The target is phosphatidylethanolamine-binding protein.

Target sequence: MATGENTANKFKEYEVVPDVIPKAPSAFIKIDFKGGVSANLGNELTPRQVKDVPSVDWEADSSALYTLVKTDPDAPSRTDPKFREWHHWLVVNIPGKDVSQGETLSEYVGCGPPPNTGLHRYVYLVYKQSGKISDKEHGHLTNRSGDNRGGWSIAKFAAKHHLGDPVAGNFFQAQFDDYVPELYKQLGA

Starting nanobody, numbered sequentially along the chain: QVQLVESGGGLVQTGGSLRLSCAASGRLFGLMAMGWFRQAPGKEREFVSSITWSGGRTFYANSVKGRFTISRDNAKNTVYLQMNSLKAEDTAVYYCAAQYVMYNNPNQEDFVDYWGQGTQVTVSS

Computed backbone of the complex, before any changes:
């Protein structure tokens, strides 16, 4: 069972701190995908296994609003991350832990690591909001385009909206598989 | 690995036309956005034109709109740049560029994943 100390230790071990955020979350996000696989602090999953939006759960205050993000700091690769970060999912104003009732700013995109770029870290973070947020400059990004997804920073977004440090996190790693071309077709239609 | 090989450059008089071709090798060519950049001596490389993998959207720098046309033939793994009404200012090395659709920012050099070696276009008076 992952603990808060184990979560923070894994974020440091895999260098998610400081590559993505300056301070590790202390709590765990439960992330389950169709087909019975889960993210567990750095395990390897395949793009095909994670193509559909997962169920996500954390210890949430039922009276609070939350922000959830999925982001890849390793675009196009961990050794040359010139598009750090490429964000895959961004939902704000989530009441408690009911992600479906939040406001989706960036629709879920599965993992699309290019061939011969090795493992990419796919990082999930939850932030507790102090009040409702709106970001008309960000707008709404569909899962039919990669526009405005890359060169992004969760740390800058959190600073812009005064989100503080993440309260919960998790991550997994993935590399190219035969689903990735299907995702590329989805994003280039 | 994707490799891009340009052809069709050369010397042409002002007002003339050239057609550049970029032959691509690699298994994912049909899933890449393609484009052309150019670099004149002593200047920074600049965006010329790009086309999405489906061919449904094309983009042009203001300096070439109405004169240049980009197209692609995915069956032949080739992208073309038809350059008409050429001016002395079009003299440059022209580079074919490819970008994975995941990182689709077609107008920006920083998002290009693969470059060709370039082909010289010289427009003389």
């Amino acid at each position: 069972m992952a603990t808060g100390e184990n979560t923070a230790n894994k974020f440091k071990e895999y260098e998610v701190v400081p590559d993505v955020i300056p301070k590790a979350p202390s709590a765990f996000i439960k992330i389950d995908f169709k087909g019975g696989v889960s993210a567990n602090l750095g395990n390897e999953l395949t793009p095909r296994q994670v193509k559909d939006v997962p169920s996500v759960d954390w210890e949430a205050d039922s009276s609070a609003l939350y922000t959830l993000v999925k982001t890849d700091p390793d675009a196009p690769s961990r050794t040359d991350p010139k598009f750090r970060e490429w964000h895959h999912w961004l939902v704000v104003n989530i009441p408690g832990k009911d992600v479906s009732q939040g406001e989706t700013l960036s629709e879920y995109v599965g993992c699309g690591p290019p061939p011969n770029t090795g493992l990419h870290r796919y990082v999930y973070l939850v932030y507790k909001q102090s009040g409702k947020i709106s970001d008309k400059e960000h707008g709404h990004l569909t899962n039919r385009s990669g526009d405005n997804r890359g060169g992004w920073s969760i740390a800058k977004f959190a600073a812009k909206h005064h989100l503080g440090d993440p309260v919960a996190g998790n991550f997994f790693q993935a590399q190219f598989d035969d689903y990735v071309p299907e995702l590329y077709k989805q994003l280039g239609a | 690995q994707v490799q891009l090989v340009e052809s069709g450059g050369g010397l042409v008089q002002t007002g003339g036309s050239l057609r550049l071709s970029c032959a691509a090798s690699g298994r994912l060519f049909g899933l890449m956005a393609m484009g052309w950049f150019r670099q004149a001596p002593g200047k920074e490389r600049e965006f010329v034109s790009s086309i999405t993998w489906s061919g449904g959207r094309t983009f042009y720098a203001n300096s070439v709109k109405g004169r240049f046309t980009i197209s692609r033939d995915n069956a032949k793994n080739t992208v073309y740049l038809q350059m008409n009404s050429l001016k002395a200012e079009d003299t440059a090395v022209y580079y074919c560029a490819a970008q994975y659709v995941m990182y689709n920012n077609p107008n920006q050099e920083d998002f290009v994943d693969y470059w060709g070696q370039g082909t010289q276009v010289t427009v003389s008076s």

All structures and outcomes described here are model predictions, and none is an experimental measurement.

The first mutant, L31->M in CDR1, is predicted to strengthen binding. The starting nanobody has no reliable placement, whereas M31 settles against the target's loop residues P115 and F176 and helix residues V180, P181 and Y184. Unbranched, flexible methionine may fit this hydrophobic surface better than leucine. The mutant becomes the template, the design on which further swaps are made.

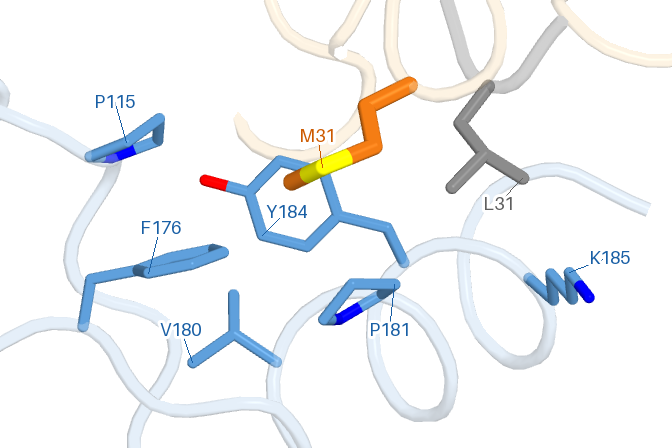
L31->M beside target P115, F176 and Y184, with the old side chain gray, the new one orange and target residues blue. In every panel, a dashed line is a polar contact in that particular model; only those that persist from model to model count as bonds in the text.

With W53->F/Y100->V/Y103->H, predicted affinity falls. In the template's CDR3, Y100 lies against target P114, and Y103 against A75, P76, F83, W86 and P114; W53 in CDR2 has no consistent partner. The mutant cannot be placed reliably. Shrinking the tyrosines plausibly sacrifices aromatic packing, although no swap can be blamed individually.

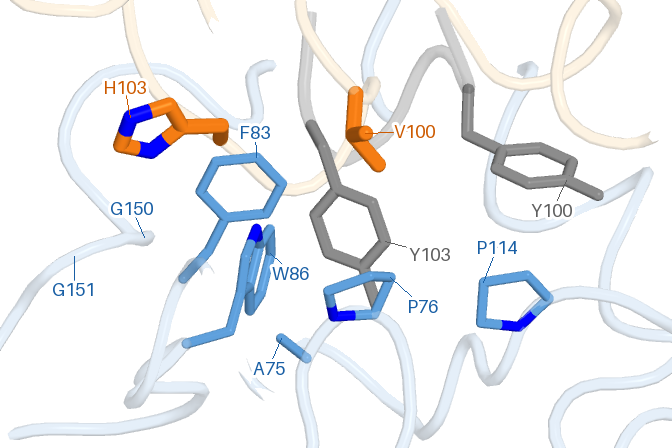
Y103->H and Y100->V near target F83, W86 and P114.

M102->I, in CDR3, is expected to hurt. The template's M102 hydrogen-bonds through its backbone to W86, on a target strand, and nestles against W86, G112, Y184 and L187. With isoleucine the docking becomes uncertain, perhaps because branching next to the backbone fits poorly here.

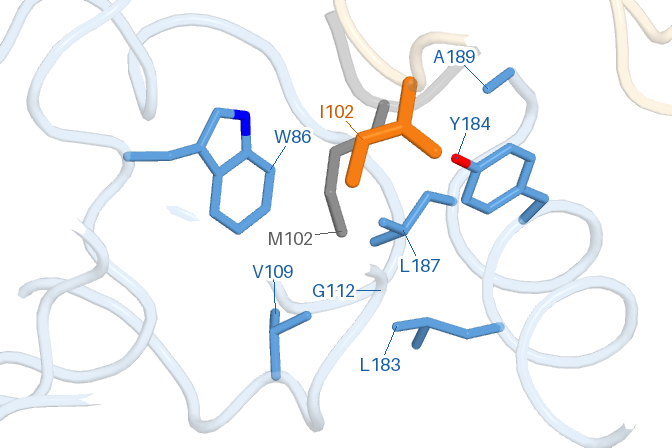
M102->I near target W86, Y184 and L187.

Predicted binding is weaker for M102->P/F111->D. These CDR3 swaps remove the methionine that reaches target W86 and the helix, and put a charge at a position lacking a regular partner. No dependable complex emerges, and the two effects cannot be separated.

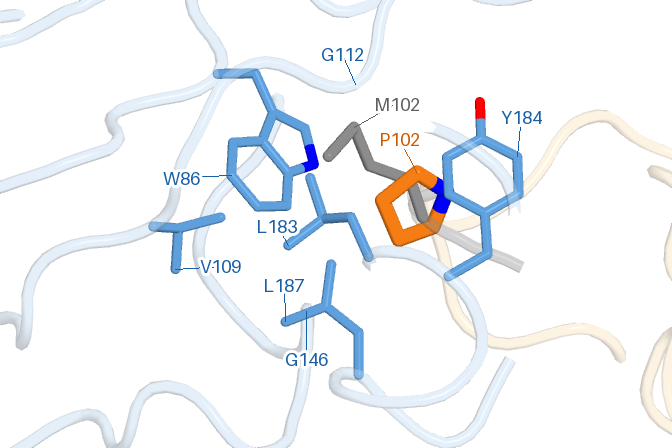
M102->P near target W86, G112 and Y184.

V101->T/F111->Y leaves predicted affinity essentially unchanged. Threonine, similar in shape to valine, keeps this CDR3 position against target Y184. The binder's Y111 now meets target F83, and its R57 forms a salt bridge with D147. These additions bring no net benefit, so the template is retained.

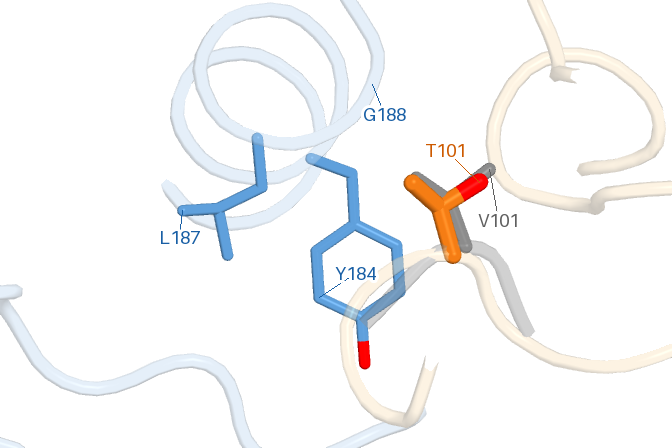
V101->T beside target Y184, L187 and G188.

The CDR2 swap R57->F is predicted to weaken binding greatly. It trades a charged side chain for a hydrophobic ring and leaves no credible binding mode. Since R57 has no persistent target contact in the template, its contacts do not explain the loss.

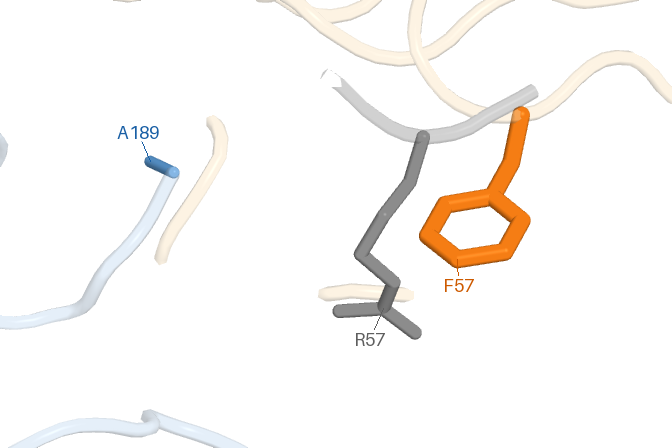
R57->F near target A189.

On making V101->I, the modelled interface deteriorates. The template's valine rests on target Y184, while the isoleucine mutant finds no settled position. Given that threonine is tolerated, room beside this helix may be limited.

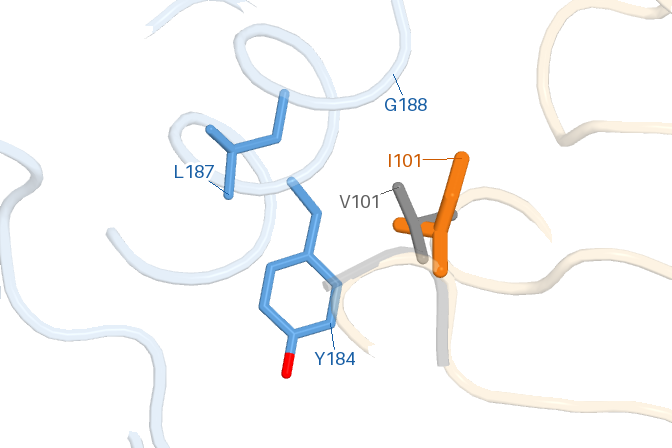
V101->I beside target Y184 and L187.

S54->R/M102->P/F111->L lowers predicted affinity. Neither S54 in CDR2 nor F111 consistently engages the target, so among the replaced residues only M102 has contacts to lose, with W86 and its surroundings. The mutant's placement is uncertain, and any of the swaps could be responsible.

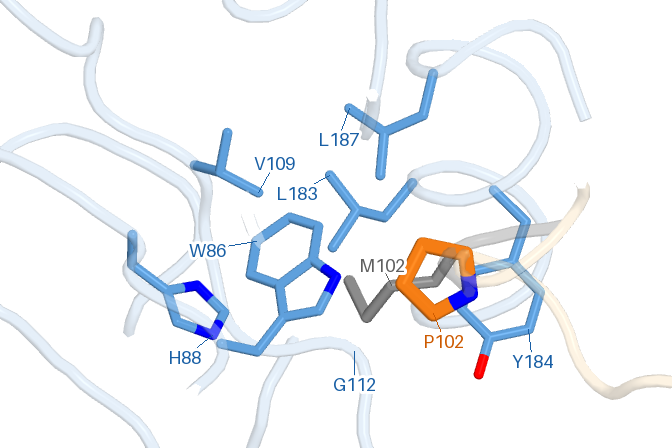
M102->P near target W86, H88 and L187.

M31->W/M102->V is expected to hurt binding. Both binder methionines touch target Y184, and without them no convincing complex forms. Tryptophan may be too bulky at 31, or valine may share isoleucine's awkward branching at 102.

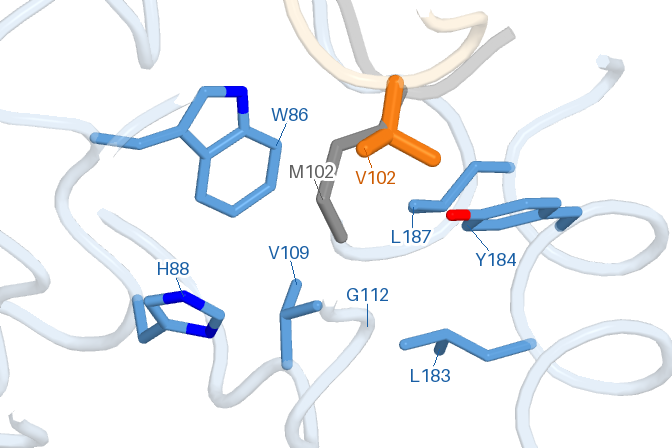
M102->V near target W86, Y184 and L187.

For F111->L alone, predicted binding is weaker. The docking becomes unreliable even though the template's F111 has no regular hold on the target. The contacts offer no explanation, though an effect on CDR3 conformation is possible.

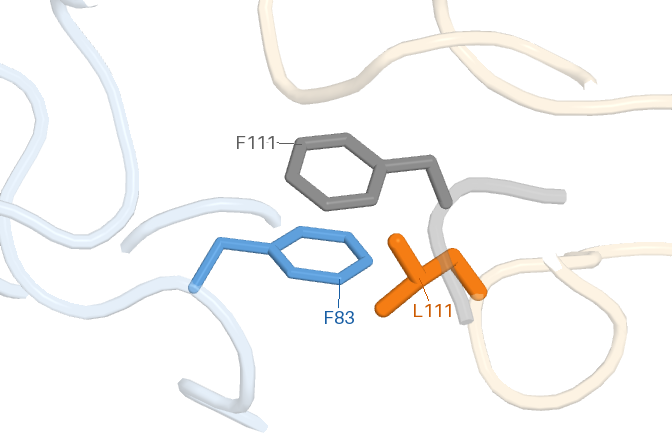
F111->L near target F83.

Y100->L is predicted to weaken binding. The template's tyrosine lies on target P114, whereas the leucine mutant has no well-defined placement. Aromatic faces pack favorably against proline rings, an interaction that leucine, like valine earlier, probably cannot reproduce.

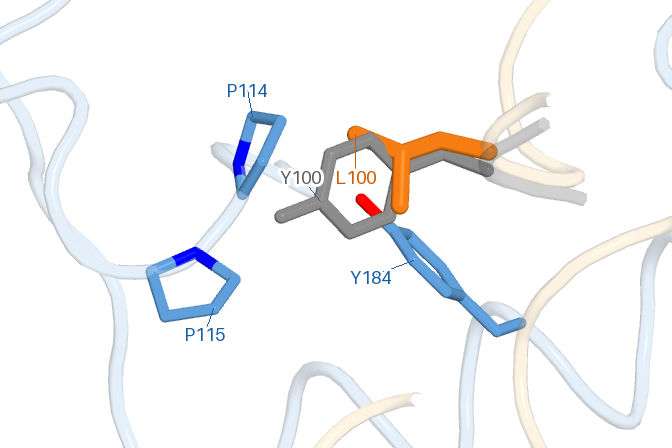
Y100->L beside target P114, P115 and Y184.

With G55->R in CDR2, the modelled interface improves. Glycine has no steady partner, but arginine hydrogen-bonds to the backbone of target K185, and its own backbone pairs with that of A189. The binder's L28 also gains contact with target F176. A long hydrogen-bond donor seems well suited to exposed backbone near the target's C-terminus. This mutant is the new template.

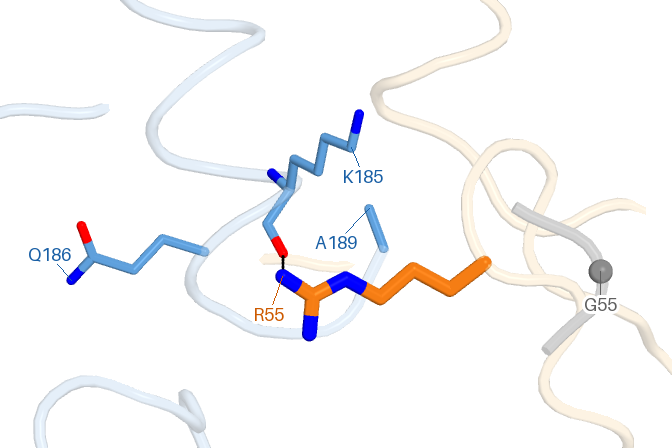
G55->R near target K185, Q186 and A189, with the old binder laid onto the new pose.

Predicted affinity rises with V101->S/F111->D. In the current template, V101 leans on target A189 and F111 on F83. The smaller S101 only grazes Y184 and A189, while D111 forms a salt bridge with target K82. In CDR2, S54 comes to rest on target K185, and R55 loses its backbone pairing with A189. Charge complementarity may contribute, but neither swap is tested alone, and D111 also appears in an earlier mutant predicted to be weaker. Both swaps pass into the template.

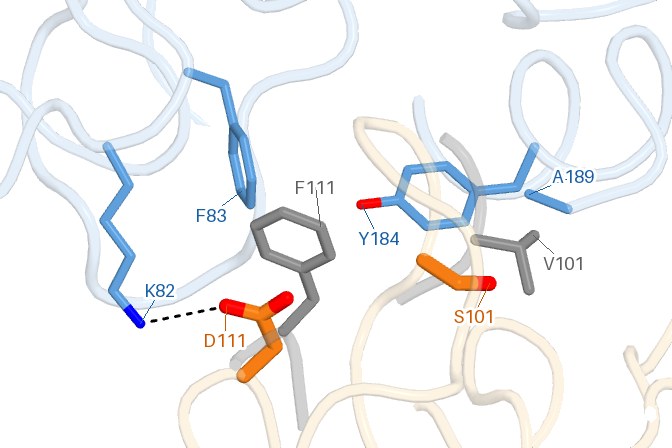
F111->D and V101->S near target K82, F83, Y184 and A189.

L28->T/M102->P/Q108->K is predicted to strengthen binding. In CDR1, T28 gives up leucine's contact with target P115, but neighboring F29 takes up P115 and F176, and M31 regains V180. P102 keeps only target W86 from the methionine's partners, and CDR3 position 108 has no steady contact before or after. The binder's T52, Y100 and Y103 lose touch with target A189, Y184 and A75, respectively.

Better CDR1 packing or a stiffer CDR3 may outweigh those losses, though the swaps cannot be credited separately. Proline at 102 also occurs in two mutants with lower predicted affinity, so its effect probably depends on the surrounding sequence. All three swaps join the template.

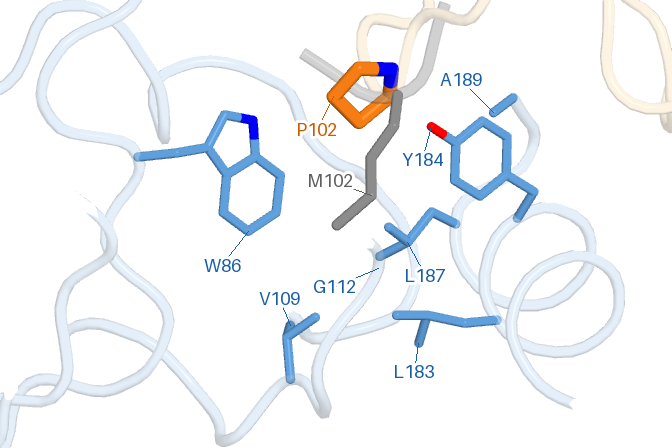
M102->P near target W86, Y184 and L187.

With S54->K/R55->F, the modelled interface deteriorates sharply. The template's S54 sits against target K185 and hydrogen-bonds to the A189 backbone through both side chain and main chain. R55 now rests on target G188 and bonds to the R144 backbone, despite the nearby like charge. The mutant has no trustworthy placement. Phenylalanine cannot supply arginine's hydrogen bond, and lysine may crowd or repel target K185.

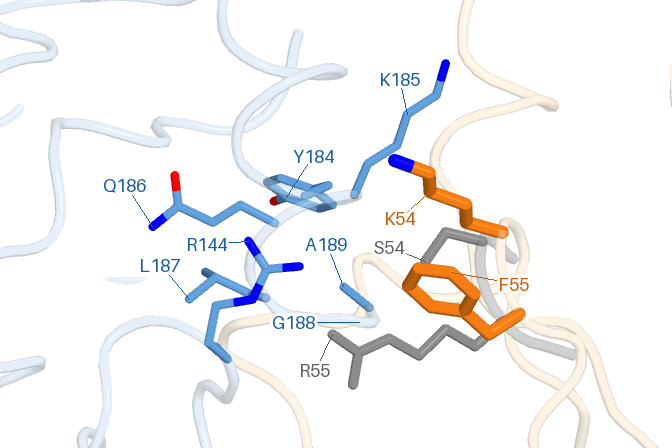
S54->K/R55->F near target R144, K185 and A189, with the mutant laid onto the earlier design's pose.

Y100->M/N104->L makes predicted binding much weaker. The template's Y100 covers target P114 and P115, while N104, also in CDR3, lies against target D147 and hydrogen-bonds to it through its own backbone. No reliable complex remains. Likely costs are the lost aromatic ring and a hydrophobic side chain beside an acidic one, though their shares are unknown.

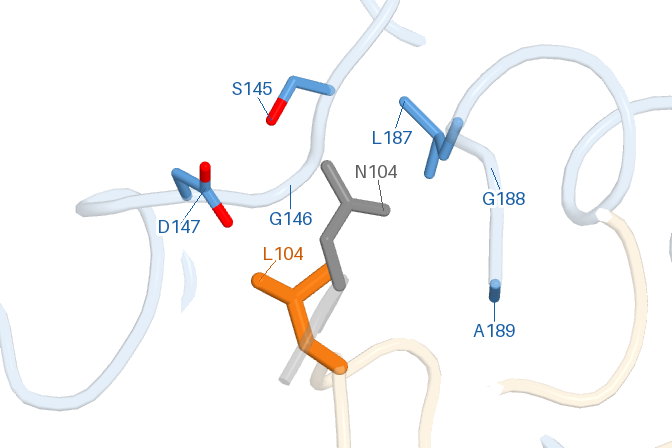
N104->L near target S145, G146 and D147.

The best design overall carries L28->T/L31->M/G55->R/V101->S/M102->P/Q108->K/F111->D. Its predicted binding is far stronger than that of the starting nanobody, although the modelled interface is only moderately certain.

Final sequence: QVQLVESGGGLVQTGGSLRLSCAASGRTFGMMAMGWFRQAPGKEREFVSSITWSRGRTFYANSVKGRFTISRDNAKNTVYLQMNSLKAEDTAVYYCAAQYSPYNNPNKEDDVDYWGQGTQVTVSS

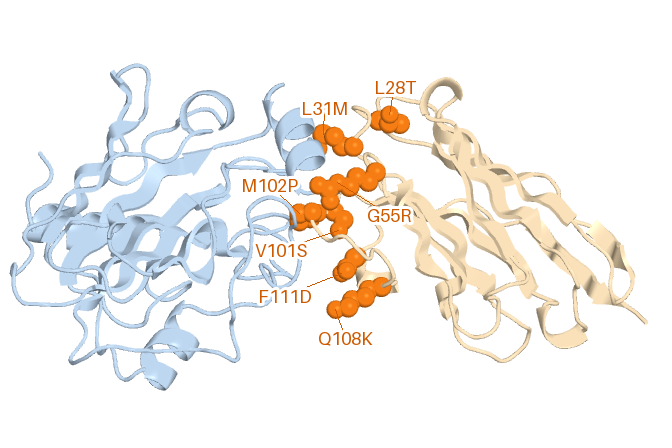
The whole final complex, with the target pale blue, the binder pale orange and side chains that differ from the start as orange spheres.

The predictions favor hydrophobic and aromatic side chains over the target's nonpolar surface. Flexible methionine at binder position 31 covers F176, V180, P181 and Y184, with W53 against P181, Y184 and K185, and F29 against P115 and F176. Tyrosine at 100 suits target P114 and P115, and tyrosine at 103 suits F83, W86 and G146. Position 102 meets target W86 with methionine or, in the final context, proline.

Around this surface they favor polar residues: small S54 beside target A189, long R55 reaching the R144 backbone, N104 beside D147, and a small side chain at 101. The binder's Q1 and the backbone of its D110 add hydrogen bonds to target N116 and K82. Aspartate at 111 is favored alongside S101, although in the final model it rests on target F83 without the K82 salt bridge.

The predictions argue most directly against phenylalanine at 57, leucine at 100 or 111, and isoleucine at 101 or 102, each tested alone. Combined swaps also caution against shrinking the aromatic residues, placing a long positive side chain at 54, or making 55 or 104 hydrophobic.